# Substitutions in a nanobody directed at a Litoreibacter antibiotic biosynthesis monooxygenase

Target, antibiotic biosynthesis monooxygenase from Litoreibacter: MTTHTSDGQVAEIVTFRLKDGVSDTDYLALTHPSHAFVSYARGFVTRRLSKGADGTWTDYTIWQSLDDAKAAQADFMAQDFAPAMVGAIDGDTMRMEHQQVLWAPG

Starting nanobody, numbered sequentially along the chain: QVQLVESGGGLVQPGGSLRLSCAASRSLSDVFFMGWYRQAPGKERESVASHLIGADEVYADSVKGRFTISRDNAKNTVYLQMNSLKPEDTAVYYCTTIYKDSTTQSWGQGTQVTVSS

Predicted starting complex, target first:
């Protein structure tokens, strides 16, 4: 029996392709400073970065609330590492959405 | 290179309003990210209001309901409307953009906002 609840939790789902000339290895290196920043942000639950066979990346984060997710996004953009990380993304392909978490296995 | 020039800062009493402008040297239709950040003496720079294309506008909790980011594409200008100003809003305010064809973020020189009775 799990005791944790997903009530109020949101999934932040960012999908994108990289700009031409940005390798997977280069992008992974650009994301490295974001690991600690995101994990210590208020409301952080978990994060996964994945890439599909079609070249689309997904940066998937669970937050305790939508307000926490939005605050973390704003604080992220103030970080010295953020411009290089965001700038490697093909902006025409970037989509961010927030979805209510309905269950999570314990 | 993109030049960003802020204006509209100044001294204002608590409860007052200011509108900051940020004139960009390049079309805003090519922008991937735009925002307003601020830095008070002795504090880290913080995001105030921003818009990443494909996402909703985001505001710091301390300014929600009081500040509004907007843009005028015809004038290549980003705005920050600041209402109900508080002494805690005192800071240098910076405009910033990332363009779709660039991996670098551009920043303005900043404009001082001082809220004092």
């Amino acid at each position: 029996m799990t005791t944790h609840t997903s009530d109020g939790q949101v999934a932040e789902i960012v999908t994108f392709r990289l700009k031409d000339g940005v390798s997977d290895t280069d992008y992974l290196a650009l994301t490295h400073p974001s690991h600690a920043f995101v994990s210590y942000a208020r409301g952080f639950v978990t994060r996964r970065l994945s890439k599909g066979a079609d070249g689309t990346w997904t940066d998937y984060t669970i937050w305790q609330s939508l307000d926490d997710a939005k605050a973390a996004q704003a604080d992220f953009m103030a970080q010295d590492f953020a411009p290089a990380m965001v700038g490697a993304i093909d902006g025409d392909t970037m989509r961010m959405e927030h979805q209510q978490v309905l269950w999570a296995p314990g | 290179q993109v030049q960003l020039v802020e204006s509209g800062g100044g001294l204002v009493q608590p409860g007052g309003s200011l509108r900051l402008s940020c004139a960009a040297s390049r079309s805003l239709s090519d922008v991937f990210f735009m925002g307003w950040y601020r830095q008070a003496p002795g504090k880290e720079r913080e995001s105030v209001a921003s818009h990443l294309i494909g996402a909703d506008e985001v505001y710091a909790d301390s300014v929600k309901g009081r500040f509004t980011i907007s843009r005028d594409n015809a004038k290549n200008t980003v705005y920050l409307q600041m209402n109900s100003l508080k002494p805690e809003d005192t800071a240098v305010y910076y405009c910033t953009t990332i363009y779709k064809d660039s991996t670098t973020q551009s920043w303005g020189q900043g404009t001082q906002v001082t809220v004092s009775s």

All structures and effects on binding described here were predicted computationally, and none was measured in the laboratory.

## Contacts across the three CDRs

In silico, the affinity of the Phe32→Met/Val58→Ile variant improved over that of the starting design, and it became the parent. In CDR1, Met32 kept the ring's contacts with target Val86, Ile89 and Gly91 but not Met94. In CDR2, Ile58 stayed against target Lys70 and exchanged Ala74 for Gln73, while binder Ile53 gained contact with target Gly91. Both substitutions reshaped a nonpolar side chain, and either may have improved the fit.

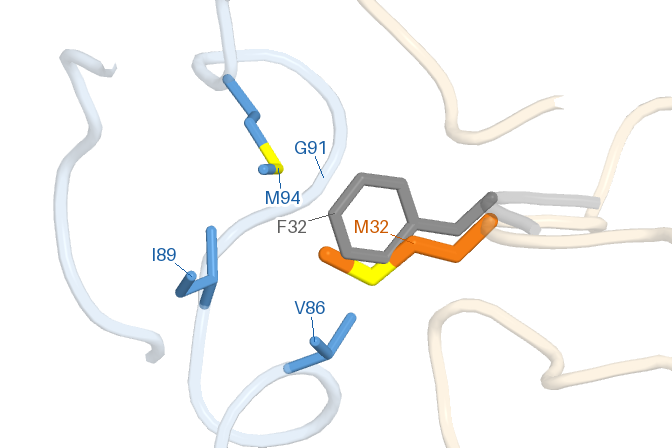
Phe32→Met, with the old side chain in gray, the new one in orange and target Val86, Ile89, Gly91 and Met94 in blue. Each close-up shows one of several predicted models, with close polar atoms joined by dashes; a bond that most other predictions lack is treated as absent in the text.

For predicted binding, Thr103→Ser/Gln105→Ser in CDR3 was beneficial and was carried forward. Thr103 had rested on target Gly87 and Gln105 on target Pro83, whereas neither serine made a persistent contact. Binder Leu52 newly reached target Met77, so smaller side chains may have let the nanobody settle differently, but the local contacts did not explain the gain.

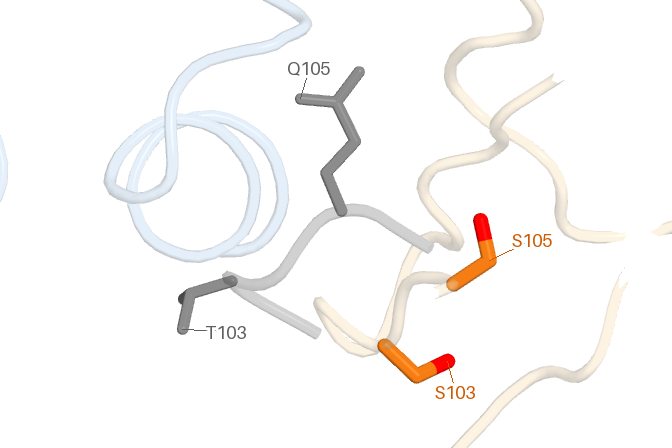
Thr103→Ser/Gln105→Ser, with the old binder superimposed on the new pose.

The Phe33→Ile/Ser102→Ile variant, modelled with the target, appeared to bind far more weakly than the parent. Phe33 in CDR1 had lain against target Met77, and Ser102 in CDR3 had only grazed target Pro83 and Gly87. The variant could not be placed reliably. Loss of a favorable aromatic–methionine pairing was a plausible cause, although Ile102 may have contributed.

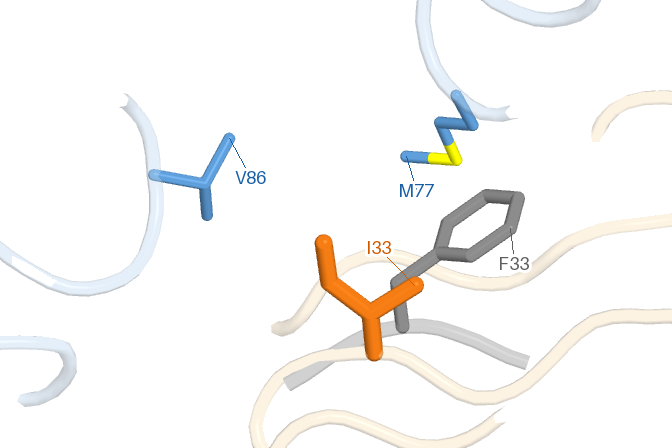
Phe33→Ile beside target Met77 and Val86.

## CDR2 and CDR3 at the target's methionine-rich surface

The binder was altered by Leu52→Ser/Ile98→Arg, and its predicted grip loosened greatly. Leu52 had contacted target Met77 and Met94, and Ile98 target Pro83, but the variant yielded no dependable complex. Serine presumably covered too little of this nonpolar surface, and arginine would have brought a charge to it.

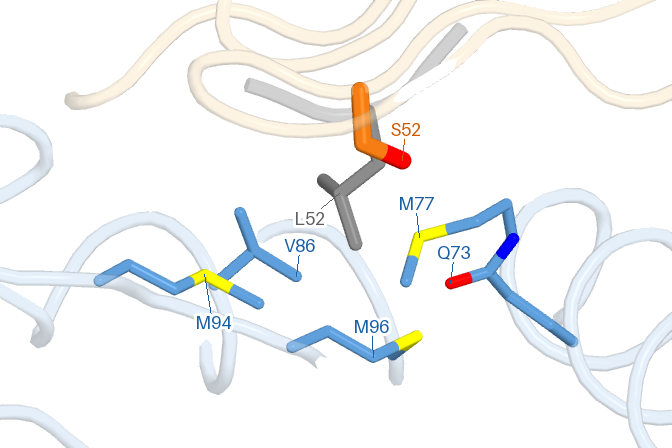
Leu52→Ser, superimposed on the parent's pose, with target Gln73, Met77, Val86, Met94 and Met96.

The computed affinity of the Leu52→Met/Lys100→Arg variant declined relative to the parent. Met52 retained target Met77 and Met94 and added Val86, which binder Ile98 now also touched. Arg100 preserved the backbone hydrogen bond to target Lys19 and the salt bridge with target Asp92. These contacts offered no explanation for the decline.

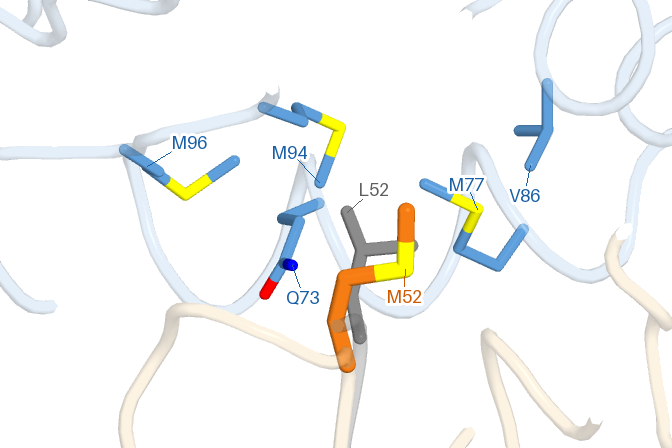
Leu52→Met among target Gln73, Met77, Val86, Met94 and Met96.

For modelled binding, Gly54→Met/Ala55→Thr was inconsequential, and the parent was retained. A main-chain hydrogen bond between Gly54 and target Met96 gave way to packing of Met54 against target Arg95. Thr55 touched target Met96 as alanine had. The lost and gained interactions may have roughly cancelled.

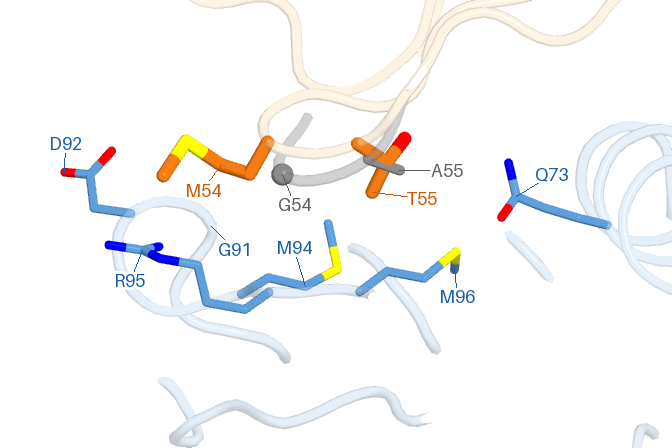
Gly54→Met/Ala55→Thr with target Gln73, Gly91, Asp92, Met94, Arg95 and Met96.

Modelled in complex, the Leu52→Phe/Ile98→Phe variant seemed a much weaker binder. Phe52 kept target Met94 but traded Met77 for Gln73, and Phe98 moved from target Pro83 to Met77 and Val86. Binder Ser47 gained target Ala74, while binder Gly54 and Ala55 both lost target Met96. The rigid rings may have been too bulky, displacing the CDR2 tip.

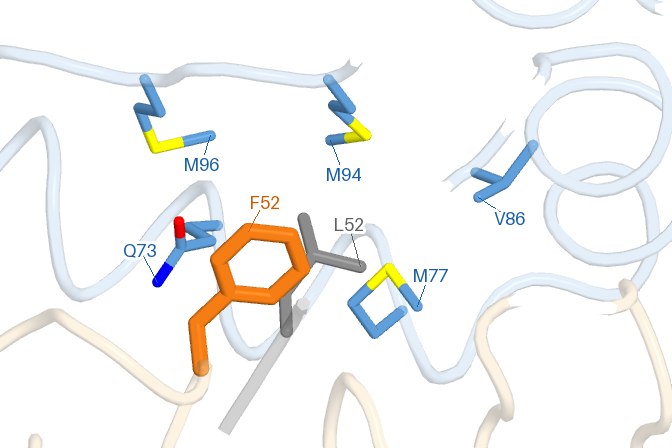
Leu52→Phe among target Gln73, Met77, Val86, Met94 and Met96.

Introducing Leu52→Asn/Ser102→Asp greatly loosened the binder's expected hold. No trustworthy binding mode emerged to compare with the parent, in which Leu52 lay on target Met77 and Met94, and Ser102 skirted target Pro83 and Gly87. An amide and a carboxylate would probably both be costly to strip of water beside such nonpolar residues.

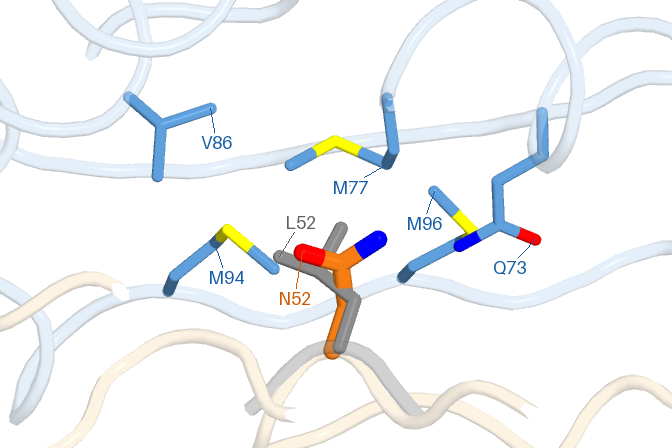
Leu52→Asn with target Gln73, Met77, Val86, Met94 and Met96.

In silico, the Ile53→Leu/Gly54→Ile variant gained affinity over the parent and replaced it. Ile54 lay against target Met94 and Arg95, giving up glycine's hydrogen bond to Met96, and Leu53 lost marginal contacts with target Gly91 and Met94. Binder Leu52 shifted from target Met77 and Met94 to Gln73, and binder Ala55 left target Met96. Packing of the branched Ile54 may have outweighed these losses, although its effect was not isolated.

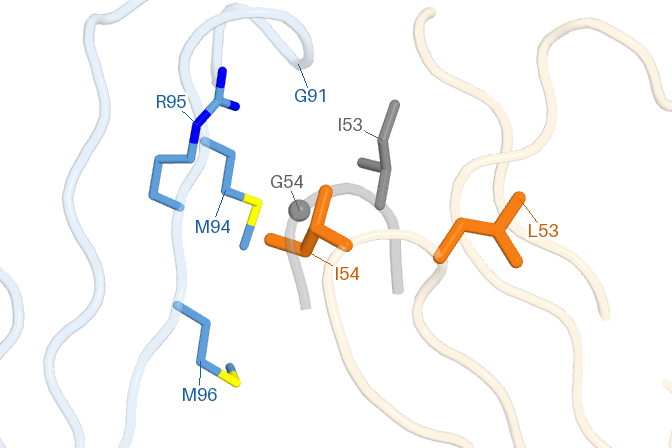
Ile53→Leu/Gly54→Ile with target Gly91, Met94, Arg95 and Met96.

For predicted binding, Val31→Leu/Ile98→Met was favorable, and both substitutions entered the parent. Position 31 in CDR1 had no lasting target contact before or after. Met98 kept target Pro83 and also reached Val86, suggesting that a flexible, unbranched chain suited this helix face. An indirect contribution from Leu31 remained possible.

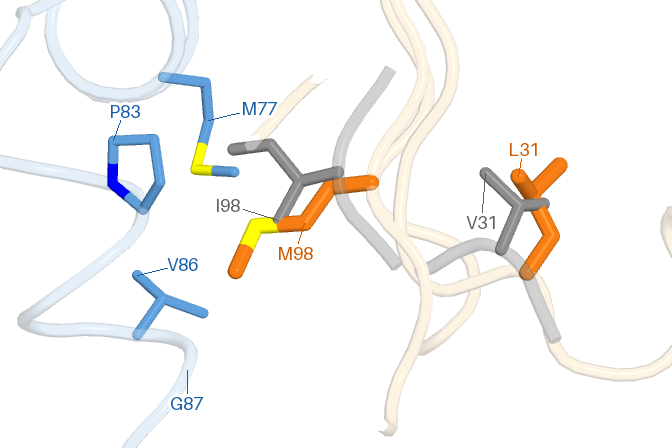
Val31→Leu/Ile98→Met with target Met77, Pro83, Val86 and Gly87.

## CDR3 and position 58 along the target helices

The Ser103→Ala/Ser105→Asn variant appeared, as modelled, to be a weaker binder. In the current parent, Ser103 formed a main-chain hydrogen bond with target Ala84, and Ser105 touched target Pro83. Both interactions survived, and Asn105 added a hydrogen bond to the backbone of target Met77, so the contacts left the decline unexplained.

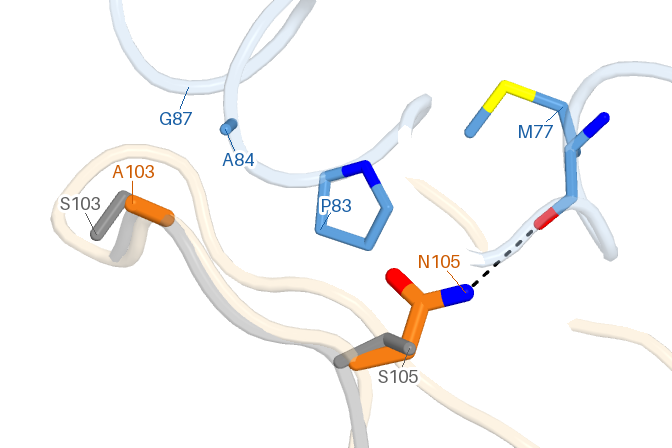
Ser103→Ala/Ser105→Asn with target Met77, Pro83, Ala84 and Gly87.

The binder was altered by Ile58→Val/Ser103→Thr, restoring two starting residues. Its predicted grip stayed about the same, and the parent was kept. Val58 held target Lys70 but lost Gln73, while Thr103 kept the bond to target Ala84 and added contact with Gly87. Binder Arg45 also gained a hydrogen bond to the backbone of target Ala78. These small changes may have offset one another.

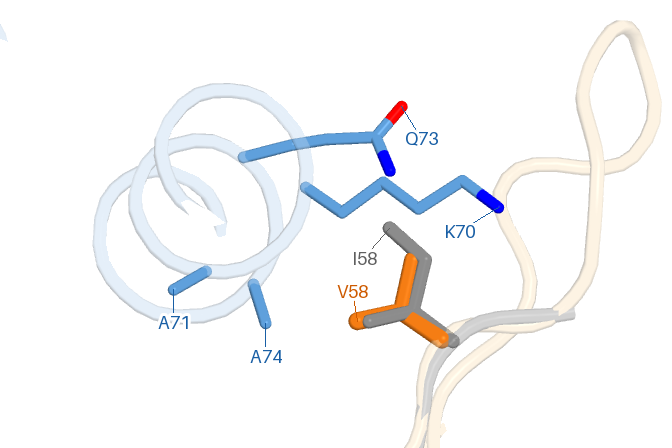
Ile58→Val beside target Lys70, Ala71, Gln73 and Ala74.

The computed affinity of the Asp101→Leu/Ser103→Thr variant fell below the parent's. Thr103 again kept target Ala84 and added Gly87, and Leu101, like the aspartate, only brushed target Lys19. Because Thr103 had been tolerated in the preceding variant, Leu101 was the likelier cause, perhaps by removing a negative charge near that lysine.

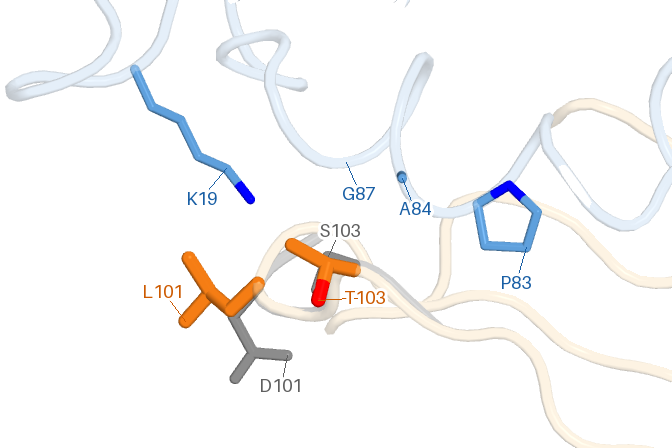
Asp101→Leu/Ser103→Thr with target Lys19, Pro83, Ala84 and Gly87.

For modelled binding, Ile58→Gln/Thr104→Met was very harmful. Gln58 retained target Lys70 but lost Gln73. Met104 settled on target Pro83, which threonine had scarcely reached, and binder Ser105 lost its contact there. Val58 had also lost target Gln73 without a net penalty, so glutamine's polarity or a disturbance of CDR3 seemed a better explanation.

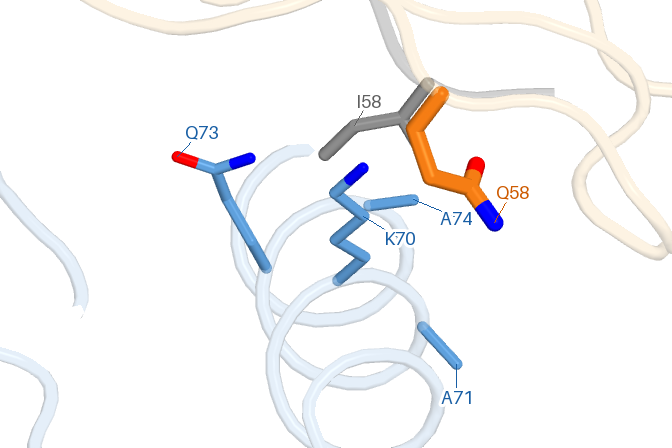
Ile58→Gln beside target Lys70, Ala71, Gln73 and Ala74.

## The CDR2 loop and the CDR3 tip

In the modelled complex, the Ile54→Leu/Ser102→Thr variant seemed to bind more weakly. Leu54 made only glancing contact with target Met94 and Arg95, where isoleucine had packed. Thr102 remained near target Lys19 and Gly87 but left Pro83. Binder Leu52 regained target Met94, and binder Ser47 lost target Ala74. Branching close to the backbone may have mattered at position 54, though Thr102 could have shared responsibility.

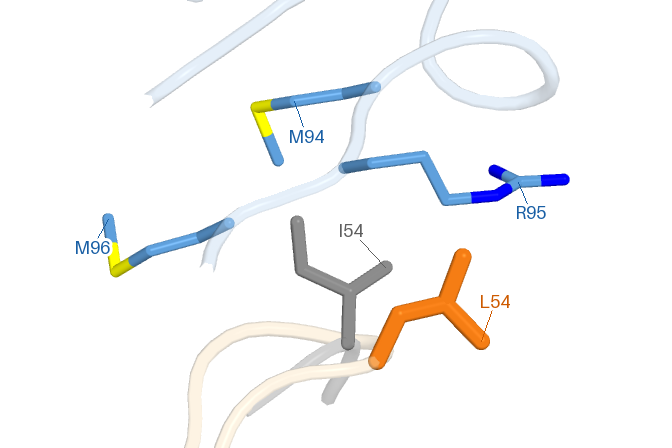
Ile54→Leu beside target Met94, Arg95 and Met96.

With Ser50→Tyr/Lys100→Gly, the binder's predicted hold loosened sharply, and its placement became uncertain. Ser50 had sat just within reach of target Ala74, where tyrosine may have crowded the helix. Lys100 had made a backbone hydrogen bond to target Lys19 and a salt bridge with target Asp92. Glycine could not form that bridge and probably made the loop more mobile.

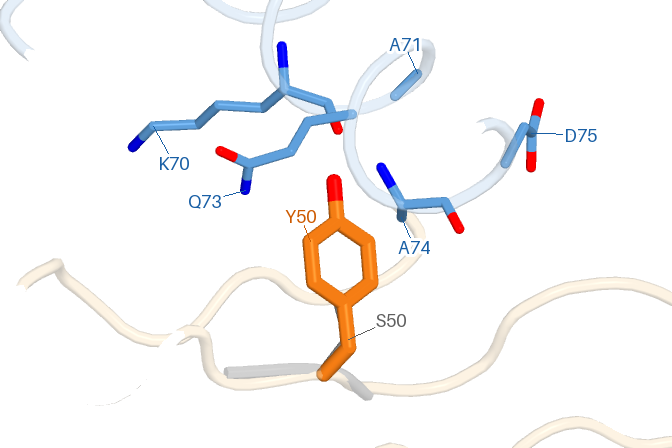
Ser50→Tyr, superimposed on the parent's pose, with target Lys70, Ala71, Gln73, Ala74 and Asp75.

In silico, the affinity of the Leu52→Arg/Ser103→Asp variant dropped far below the parent's, and no reliable complex was obtained. Leu52 had lightly touched target Gln73, Met94 and Met96, and Ser103 had bonded through its main chain to target Ala84. Both substitutions probably brought charge to largely nonpolar surroundings.

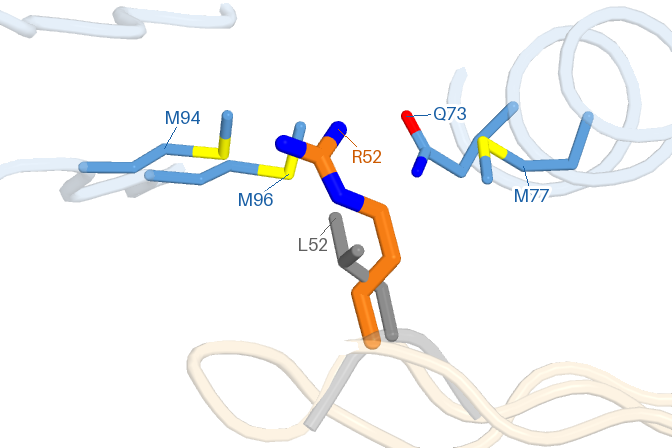
Leu52→Arg with target Gln73, Met77, Met94 and Met96.

## The interface as a whole

The best design combined Val31→Leu/Phe32→Met/Ile53→Leu/Gly54→Ile/Val58→Ile/Ile98→Met/Thr103→Ser/Gln105→Ser. It was predicted to bind far better than the starting nanobody, with a confidently modelled interface.

Final nanobody: QVQLVESGGGLVQPGGSLRLSCAASRSLSDLMFMGWYRQAPGKERESVASHLLIADEIYADSVKGRFTISRDNAKNTVYLQMNSLKPEDTAVYYCTTMYKDSSTSSWGQGTQVTVSS

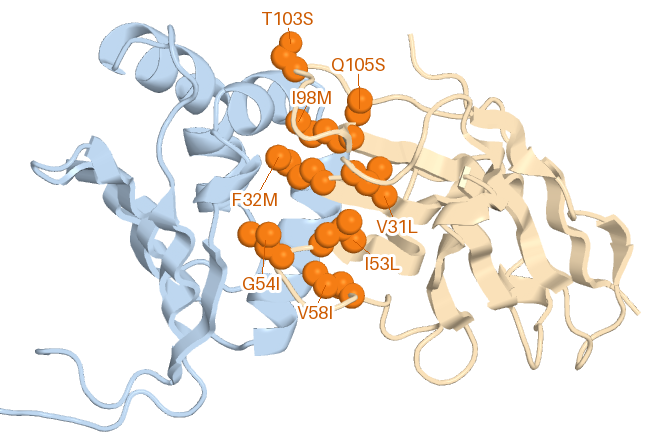
The final complex, with the target in pale blue, the binder in pale orange and side chains that differ from the start as orange spheres.

The predictions favored nonpolar side chains fitted to the target's helices and adjoining strand: binder Met32 on target Val86, Phe33 on Met77, Ile54 on Met94 and Arg95, Ile58 (or possibly valine) on Lys70, and Met98 on Pro83 and Val86. The binder's framework residues Tyr37, Ser47 and Trp107 covered target Ala74 and Ala78. Binder Lys100 and Lys64 paired with target Asp92 and Asp67, respectively, although binder Asp61 placed a like charge near the latter. In CDR3, the predictions favored keeping Asp101, serine or threonine at 103, and serine at 105.

They disfavored replacing binder Leu52, especially with polar, charged or aromatic residues. Variants with Ile33, Tyr50, Gln58, Arg98, Phe98 or Gly100 also fared much worse, and added contacts did not reliably improve predicted binding. Because every variant carried two substitutions, each single-position preference remained an inference.